# Mutating a minibinder against a response regulator receiver domain

The site on this *Insolitispirillum peregrinum* response regulator receiver domain-containing protein posed a problem of mixed chemistry. Nonpolar side chains lay among charged residues and exposed backbone, so a binder had to cover greasy surface while accommodating its polar neighbours. All structures and binding effects described here were computed, and experiments would be needed to confirm them.

Target sequence: MMTGKGEVRILVVDDDPNFRRLMRAILSAISTAEIAEAGDGHQALQVMRDFSPTLILVDWHMQPMGGAEFISHIRTHTDSPNPLVPIVVVTGHAESGLATQIRDVGADDFVVKPVSPRTVLGRILRVLQAPRLYVRSGDYMGPDRRRRTQENLPDDRRRPDGLSAKVDG

Starting binder sequence: SLGYHQSVRELALFAKEVGNPTPEQLEFFREFIGDAERAIPQNPPKIAKQIRKAVKAAEKVLKAAAQ

Computed backbone of the complex, before any changes:
């Protein structure tokens, strides 16, 4: 009997091999998860075809294909392996307007480095368990990028993790 | 992307939060300590200090698990 191995398939996309190794070790605590890695957006797209991730953790600042271009490709390109896949961005430090940019390209959430196990695991669980409205607009297919009318932003926990007023990380 | 310095910060947080490390996590800490000690002389003193702090946190995890 399969007891959930492979039920969660997480793709970690970051051009820093030390960070990927660290994240694999942190995520190994999720016994039902399989974990794959990619060093940039091009590799990530190739891995997606065979691995079929149920969630992607992707770095915002990487080369040659960075997070914004990678997410936009997933959400808009006709050859996207899965235009609806949950995506959590991991970013080193917020610049002005970064949370808006991340939402606008179609990410589901983000965390700021340095990440802790509690923060990253909590974010993954939240994104995987929360139904999201998905829309099609022109070439775009993915989560609704315009927040609904509730104060038009998260409650200012300085993290745009959606509308939750309760956070664990 | 982030360099080695940023991964060291995440490792320190990881070592603080791990309760019952898996064998895979213990091996990760051992490998990290070796890599980190090789990196110390290649980094500025301020960064090297942060690396040493993370190494000490990882060593505590290994020591506790060996009991």
């Amino acid at each position: 009997m399969m007891t959930g191995k492979g039920e969660v398939r997480i793709l970690v996309v970051d051009d820093d091999p030390n960070f990927r190794r660290l994240m694999r070790a942190i995520l190994s605590a999720i016994s039902t998860a399989e974990i794959a890695e990619a060093g940039d957006g091009h590799q990530a797209l190739q891995v997606m075809r065979d691995f079929s991730p149920t969630l992607i953790l992707v770095d915002w600042h990487m080369q040659p294909m960075g997070g914004a271009e990678f997410i936009s490709h997933i959400r808009t390109h006709t050859d996207s392996p899965n235009p609806l896949v949950p995506i959590v961005v991991v970013t080193g430090h917020a610049e002005s307007g970064l949370a808006t940019q991340i939402r606008d390209v179609g990410a589901d959430d983000f965390v700021v480095k340095p990440v802790s196990p509690r923060t990253v695991l909590g974010r993954i669980l939240r994104v995987l368990q929360a139904p999201r409205l998905y829309v099609r607009s022109g070439d775009y297919m993915g989560p609704d990028r315009r927040r609904r009318t509730q104060e038009n932003l998260p409650d200012d926990r300085r993290r745009p993790d959606g509308l939750s007023a309760k956070v664990d990380g | 992307s982030l360099g080695y310095h940023q991964s060291v910060r995440e490792l320190a947080l990881f070592a603080k939060e791990v309760g019952n490390p898996t064998p895979e996590q213990l091996e990760f800490f051992r490998e990290f300590i070796g890599d980190a000690e090789r990196a110390i002389p290649q980094n500025p003193p301020k960064i090297a200090k942060q690396i040493r702090k993370a190494v000490k946190a990882a060593e505590k995890v290994l020591k506790a698990a060996a009991q």

The 67-residue minibinder began with its first helix against target Phe19, Leu22 and the stretch from Pro114 to Arg118, and its second against target Arg21, Leu22 and Ala25. Each mutant was built on and compared with the reference, the best design up to that point.

## P44S

The binder was changed by P44S, at a loop proline with no stable target contact. What followed for predicted binding was no net effect, and the mutation was not kept. Ser44 also stayed clear of the target. Elsewhere, binder Glu17 gained a salt bridge to target Arg118, while binder Phe14 lost contact with target Leu22.

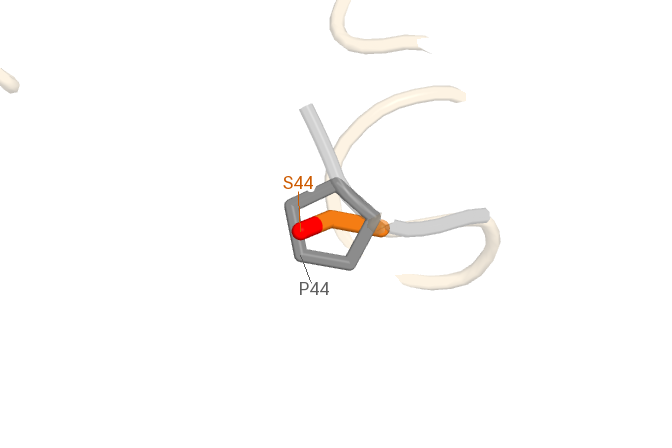
P44S, with no target residue near enough to draw; close-ups show old side chains in gray, new ones in orange and target residues in blue. Here and below, any dashes link polar atoms that lie close in one sampled model; the text goes by what most predictions agree on, which may be fewer bonds.

## Q6N

Binder Gln6, in helix 1, had no persistent target contact. The Q6N mutation boosted predicted affinity, and this mutant became the reference. The shorter amide only grazed target Asp16, and binder Phe14 lost its packing on target Leu22, so the contacts did not explain the gain.

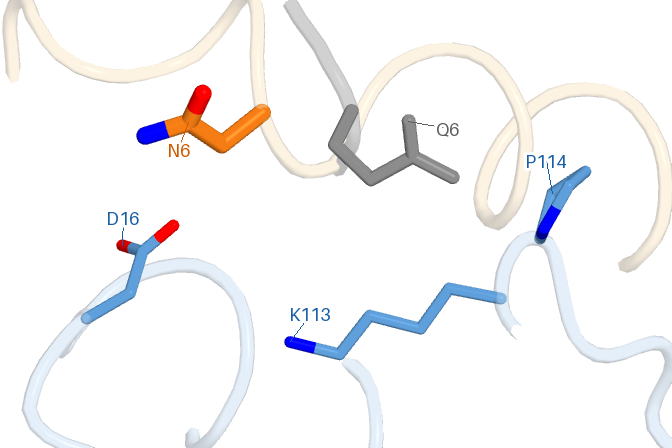
Q6N with target Asp16, Lys113 and Pro114.

## E10R

Binder Glu10, in helix 1, lay against target Phe19, Leu22, Pro114 and Val115 and hydrogen-bonded to the Val115 backbone. With E10R present, the modelled hold on the target loosened greatly, and no reliable pose emerged. Arginine is longer and its side chain cannot accept hydrogen bonds, so it probably suited neither the space nor the backbone partner.

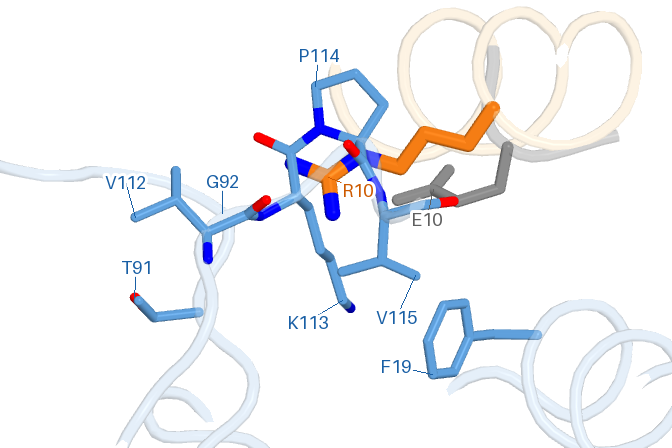
E10R superimposed on the reference pose, near target Phe19, Pro114 and Val115.

## R9K and Q42E

Binder Arg9, in helix 1, rested on target Pro114, while Gln42, in helix 2, lacked a stable contact. Together, R9K and Q42E did not appreciably move predicted binding and were set aside. Lys9 still rested on Pro114, plausibly because both side chains offer an aliphatic stem, and Glu42 remained outside the interface.

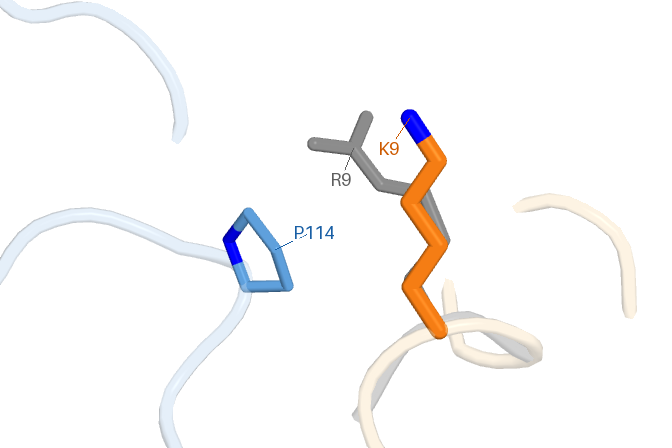
R9K with target Pro114.

## R9L, E17F, E24A and F28L

In helix 1, binder Arg9 touched target Pro114, and Glu17 contacted target Pro117 and Arg118, hydrogen-bonding to Ser116 and the Arg118 backbone. In helix 2, Glu24 met target Ser28, and Phe28 covered target Arg21, Leu22 and Ala25. The outcome of R9L, E17F, E24A and F28L for predicted engagement was a large loss. The complex could not be modelled confidently. Lost hydrogen bonding and reduced aromatic cover were both plausible causes, but could not be separated.

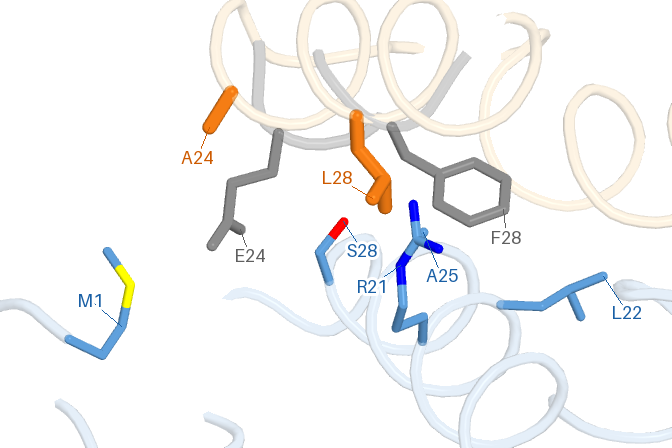
F28L and E24A superimposed on the reference pose, near target Arg21, Leu22, Ala25 and Ser28.

## Y4N and E17F

Within helix 1, binder Tyr4 hydrogen-bonded to target Arg21, and Glu17 to target Ser116 and the Arg118 backbone. For the Y4N/E17F mutant, predicted affinity declined. Asn4 made no lasting contact, while Phe17 lay against target Pro117, Arg118 and Leu121. Binder Leu11 and Leu13 also lost packing. The new nonpolar contacts apparently failed to repay these losses, although neither mutation could be blamed alone.

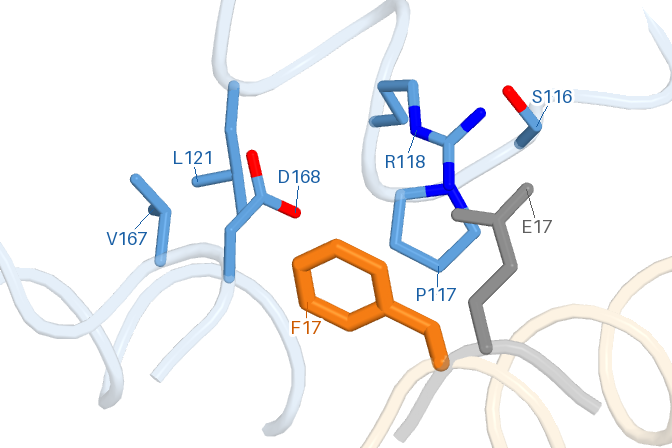
E17F with target Ser116, Pro117, Arg118 and Leu121.

## E17H

The binder was changed by E17H alone, replacing the glutamate bonded to target Ser116 and Arg118. Predicted binding was severely impaired. His17 found no stable partner, and binder Leu13 left target Pro114. Histidine, like phenylalanine, lacks the flexible, negatively charged side chain that seemed to suit this spot beside an arginine.

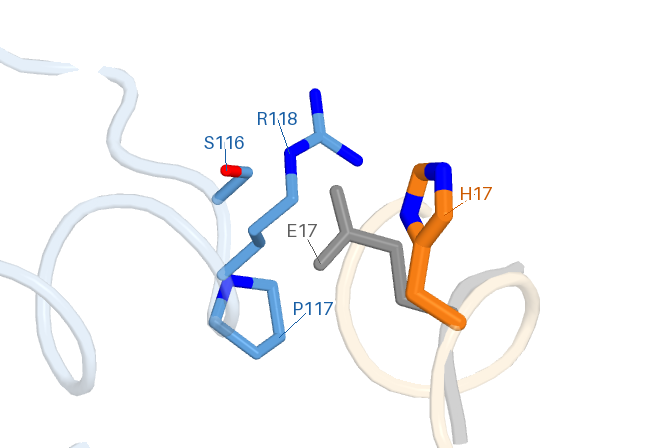
E17H with target Ser116, Pro117 and Arg118.

## S7G and L13A

In helix 1, binder Ser7 hydrogen-bonded to the backbone of target Phe19, and Leu13 leaned on target Pro114 and Ser116. The S7G and L13A mutations sharply compromised predicted affinity, leaving the binding mode uncertain. Both removed contacting atoms, and glycine may also have destabilized the helix.

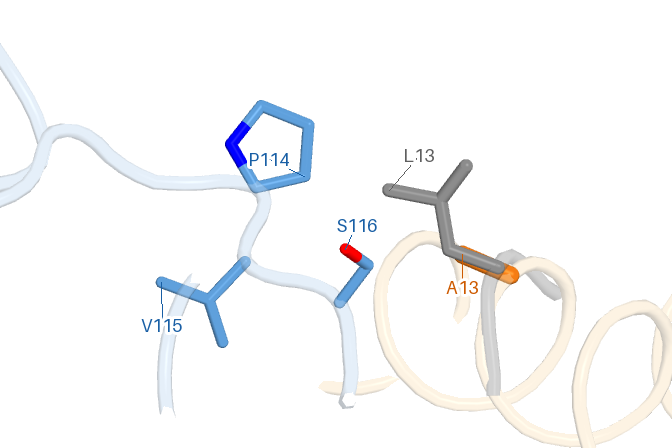
L13A with target Pro114, Val115 and Ser116.

## L13M and F32L

Binder Leu13 sat against target Pro114 and Ser116, whereas Phe32, in helix 2, only brushed target Arg21. With L13M and F32L present, the predicted hold loosened drastically, and no dependable pose was found. Both mutations preserved hydrophobicity, so shape or the binder's internal packing may have mattered, but their effects were not isolated.

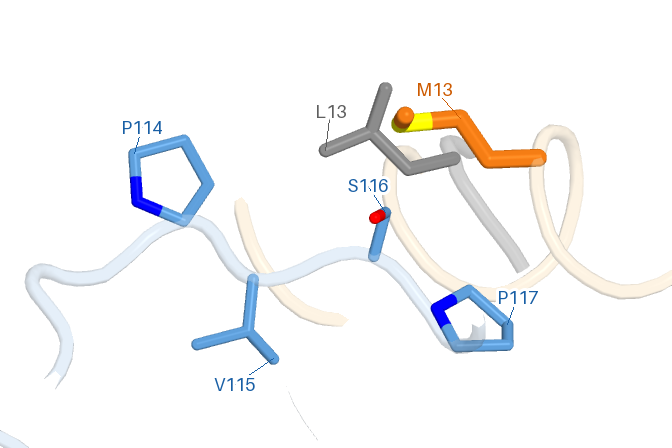
L13M with target Pro114, Ser116 and Pro117.

## S1A and E10Q

Binder Ser1, at the N-terminus, had no stable contact, while Glu10 packed among target Phe19, Leu22 and Pro114 and bonded to the Val115 backbone. S1A with E10Q greatly impaired predicted binding, giving no credible pose. Glutamine nearly matches glutamate in size, so this result and E10R together suggested a need for the carboxylate, though S1A could have contributed.

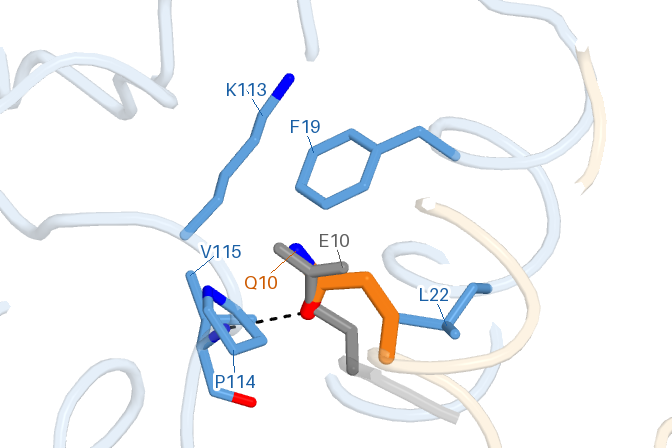
E10Q with target Phe19, Leu22, Pro114 and Val115.

## Q25E

Binder Gln25, in helix 2, hydrogen-bonded to the backbone of target Ala25. The outcome of Q25E for modelled engagement was a large loss, with the binder's placement unresolved. Glutamine can donate a hydrogen bond to a backbone carbonyl, whereas charged glutamate cannot, which probably explained the difference.

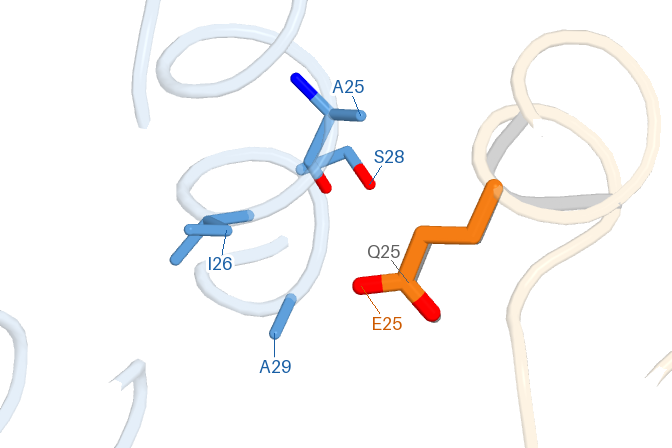
Q25E superimposed on the reference pose, near target Ala25, Ile26, Ser28 and Ala29.

## F14H

Binder Phe14, in helix 1, covered target Ala25, Ile26 and Pro117. For the F14H mutant, predicted affinity declined steeply, and no trustworthy complex was obtained. A smaller, polar ring was presumably a poor match for this nonpolar patch.

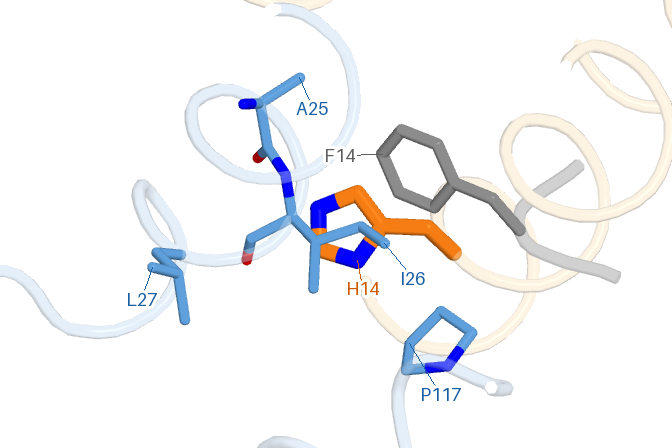
F14H superimposed on the reference pose, near target Ala25, Ile26 and Pro117.

## T22V and I47L

The binder was changed by T22V, at a loop threonine hydrogen-bonded to target Ser28, and I47L, at a helix 3 residue without a stable contact. Predicted binding was enhanced, and this mutant became the reference. Val22 packed against Ser28, Leu47 stayed off the target, and binder Phe14 regained target Leu22. Improved packing may have outweighed the lost hydrogen bond, but neither mutation was tested alone.

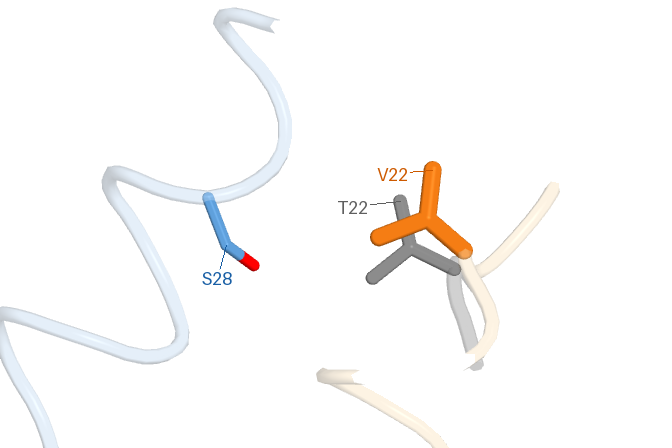
T22V with target Ser28.

## G3E

Binder Gly3, in helix 1, lightly touched target Asn18. The G3E mutation compromised predicted affinity. Glu3 ended up near target Asp16, so like-charge repulsion in this pose was the likely cause.

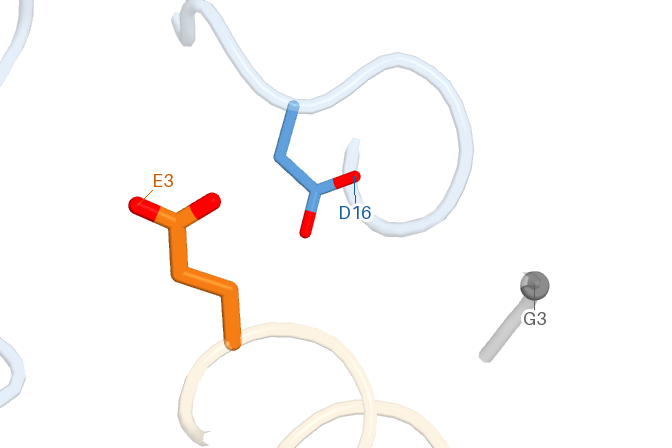
G3E near target Asp16, with the earlier binder superimposed on the mutant's pose.

## L11I and E24L

Binder Leu11, in helix 1, packed against target Leu22, and Glu24 just reached target Ser28. With L11I and E24L present, the predicted hold loosened considerably. The binder shifted, with Ile11 meeting target Leu22, Ile26 and Pro117, and Leu24 meeting target Arg24 and Ala25. Binder Glu10 left target Phe19 and Leu22, and Ser7 bonded to the target Val115 backbone. These exchanges did not clearly explain the loss.

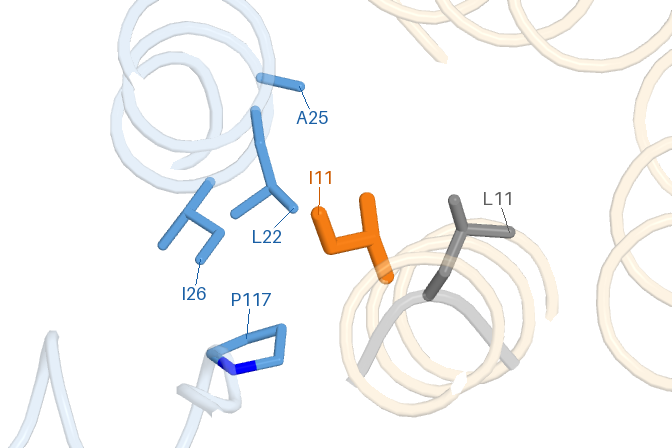
L11I near target Leu22, Ile26 and Pro117, with the earlier binder superimposed on the mutant's pose.

## Y4E and E24N

Binder Tyr4 was in marginal contact with target Asn18 and Arg21, as was Glu24 with target Ser28. Y4E with E24N strongly impaired predicted binding. Asn24 still skimmed Ser28, but Glu4 approached target Asp16, and binder Glu31 lost a salt bridge to target Arg21. Repulsion from Asp16 may again have contributed.

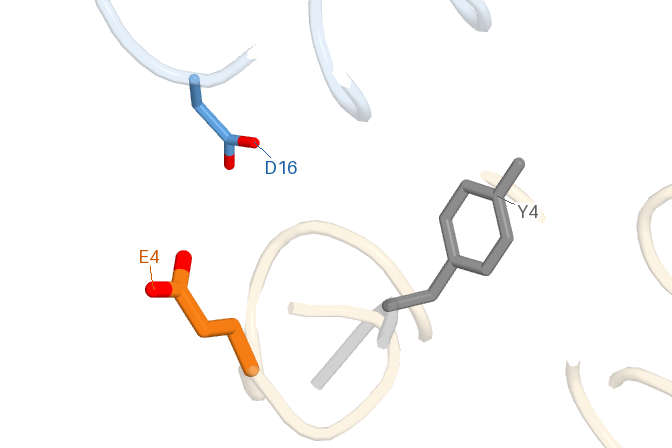
Y4E near target Asp16, with the earlier binder superimposed on the mutant's pose.

## G3E, V18T, V22T and Q42E

Binder Gly3 grazed target Asn18 and Val22 lay on target Ser28, while Val18 (helix 1) and Gln42 had no stable contacts. The outcome of G3E, V18T, V22T and Q42E for predicted engagement was a large improvement, and all were kept.

The binder shifted, and Glu3 now packed against target Gly92 and Lys113. Binder Tyr4 gained target Phe19 and Leu22 as Glu10 left them, and Asn6 met target Pro114 as Arg9 left it. The restored Thr22 hydrogen-bonded to target Ser28, while Thr18 and Glu42 made no lasting contact. G3E alone had been unfavorable, so the combination probably allowed a pose that placed its charge beside a lysine instead of an aspartate. No single mutation could be credited.

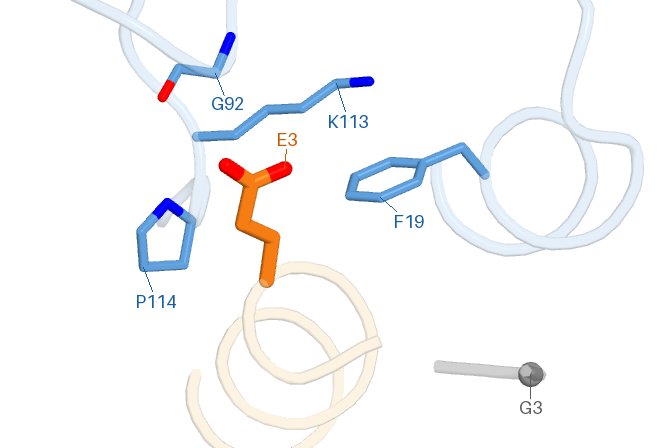
G3E near target Phe19, Gly92, Lys113 and Pro114, with the earlier binder superimposed on the mutant's pose.

## The resulting design and the site's preferences

The best design carried G3E, Q6N, V18T, Q42E and I47L. Its predicted binding far exceeded that of the start, and its interface was modelled with confidence.

Final binder sequence: SLEYHNSVRELALFAKETGNPTPEQLEFFREFIGDAERAIPENPPKLAKQIRKAVKAAEKVLKAAAQ

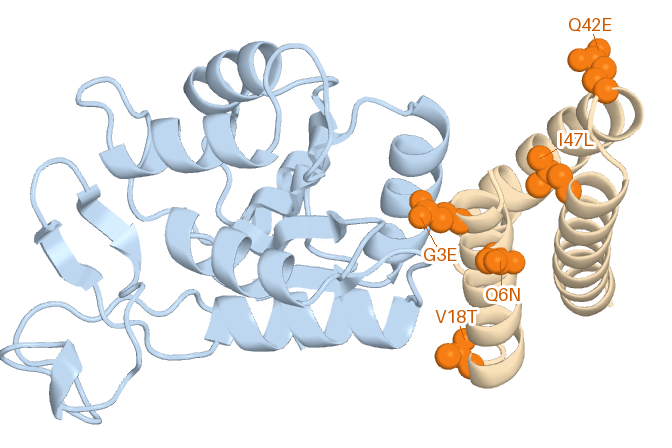
The final complex, with the target in pale blue, the binder in pale orange and side chains differing from the start as orange spheres.

The predictions favored large hydrophobic side chains over the target's nonpolar surface. In the final pose, binder Tyr4 covered target Phe19 and Leu22, Leu11 met target Leu22, Ile26 and Pro117, Phe14 lay on target Pro117, Arg118 and Leu121, and Phe28 on target Arg21, Leu22 and Ala25. Of these, only Phe14 was mutated alone.

Around them, the predictions favored hydrogen-bond donors at binder Ser7 and Gln25 for the target Val115 and Ala25 backbones, with Thr22 beside target Ser28. Binder Glu17 and Asp35 supplied salt bridges to target Arg118 and Arg21, and glutamate remained preferred at binder position 10, finally beside target Ser116. The predictions disfavored acids near target Asp16, a negative charge at binder position 25, a polar ring at 14, and replacing the carboxylates at 10 and 17.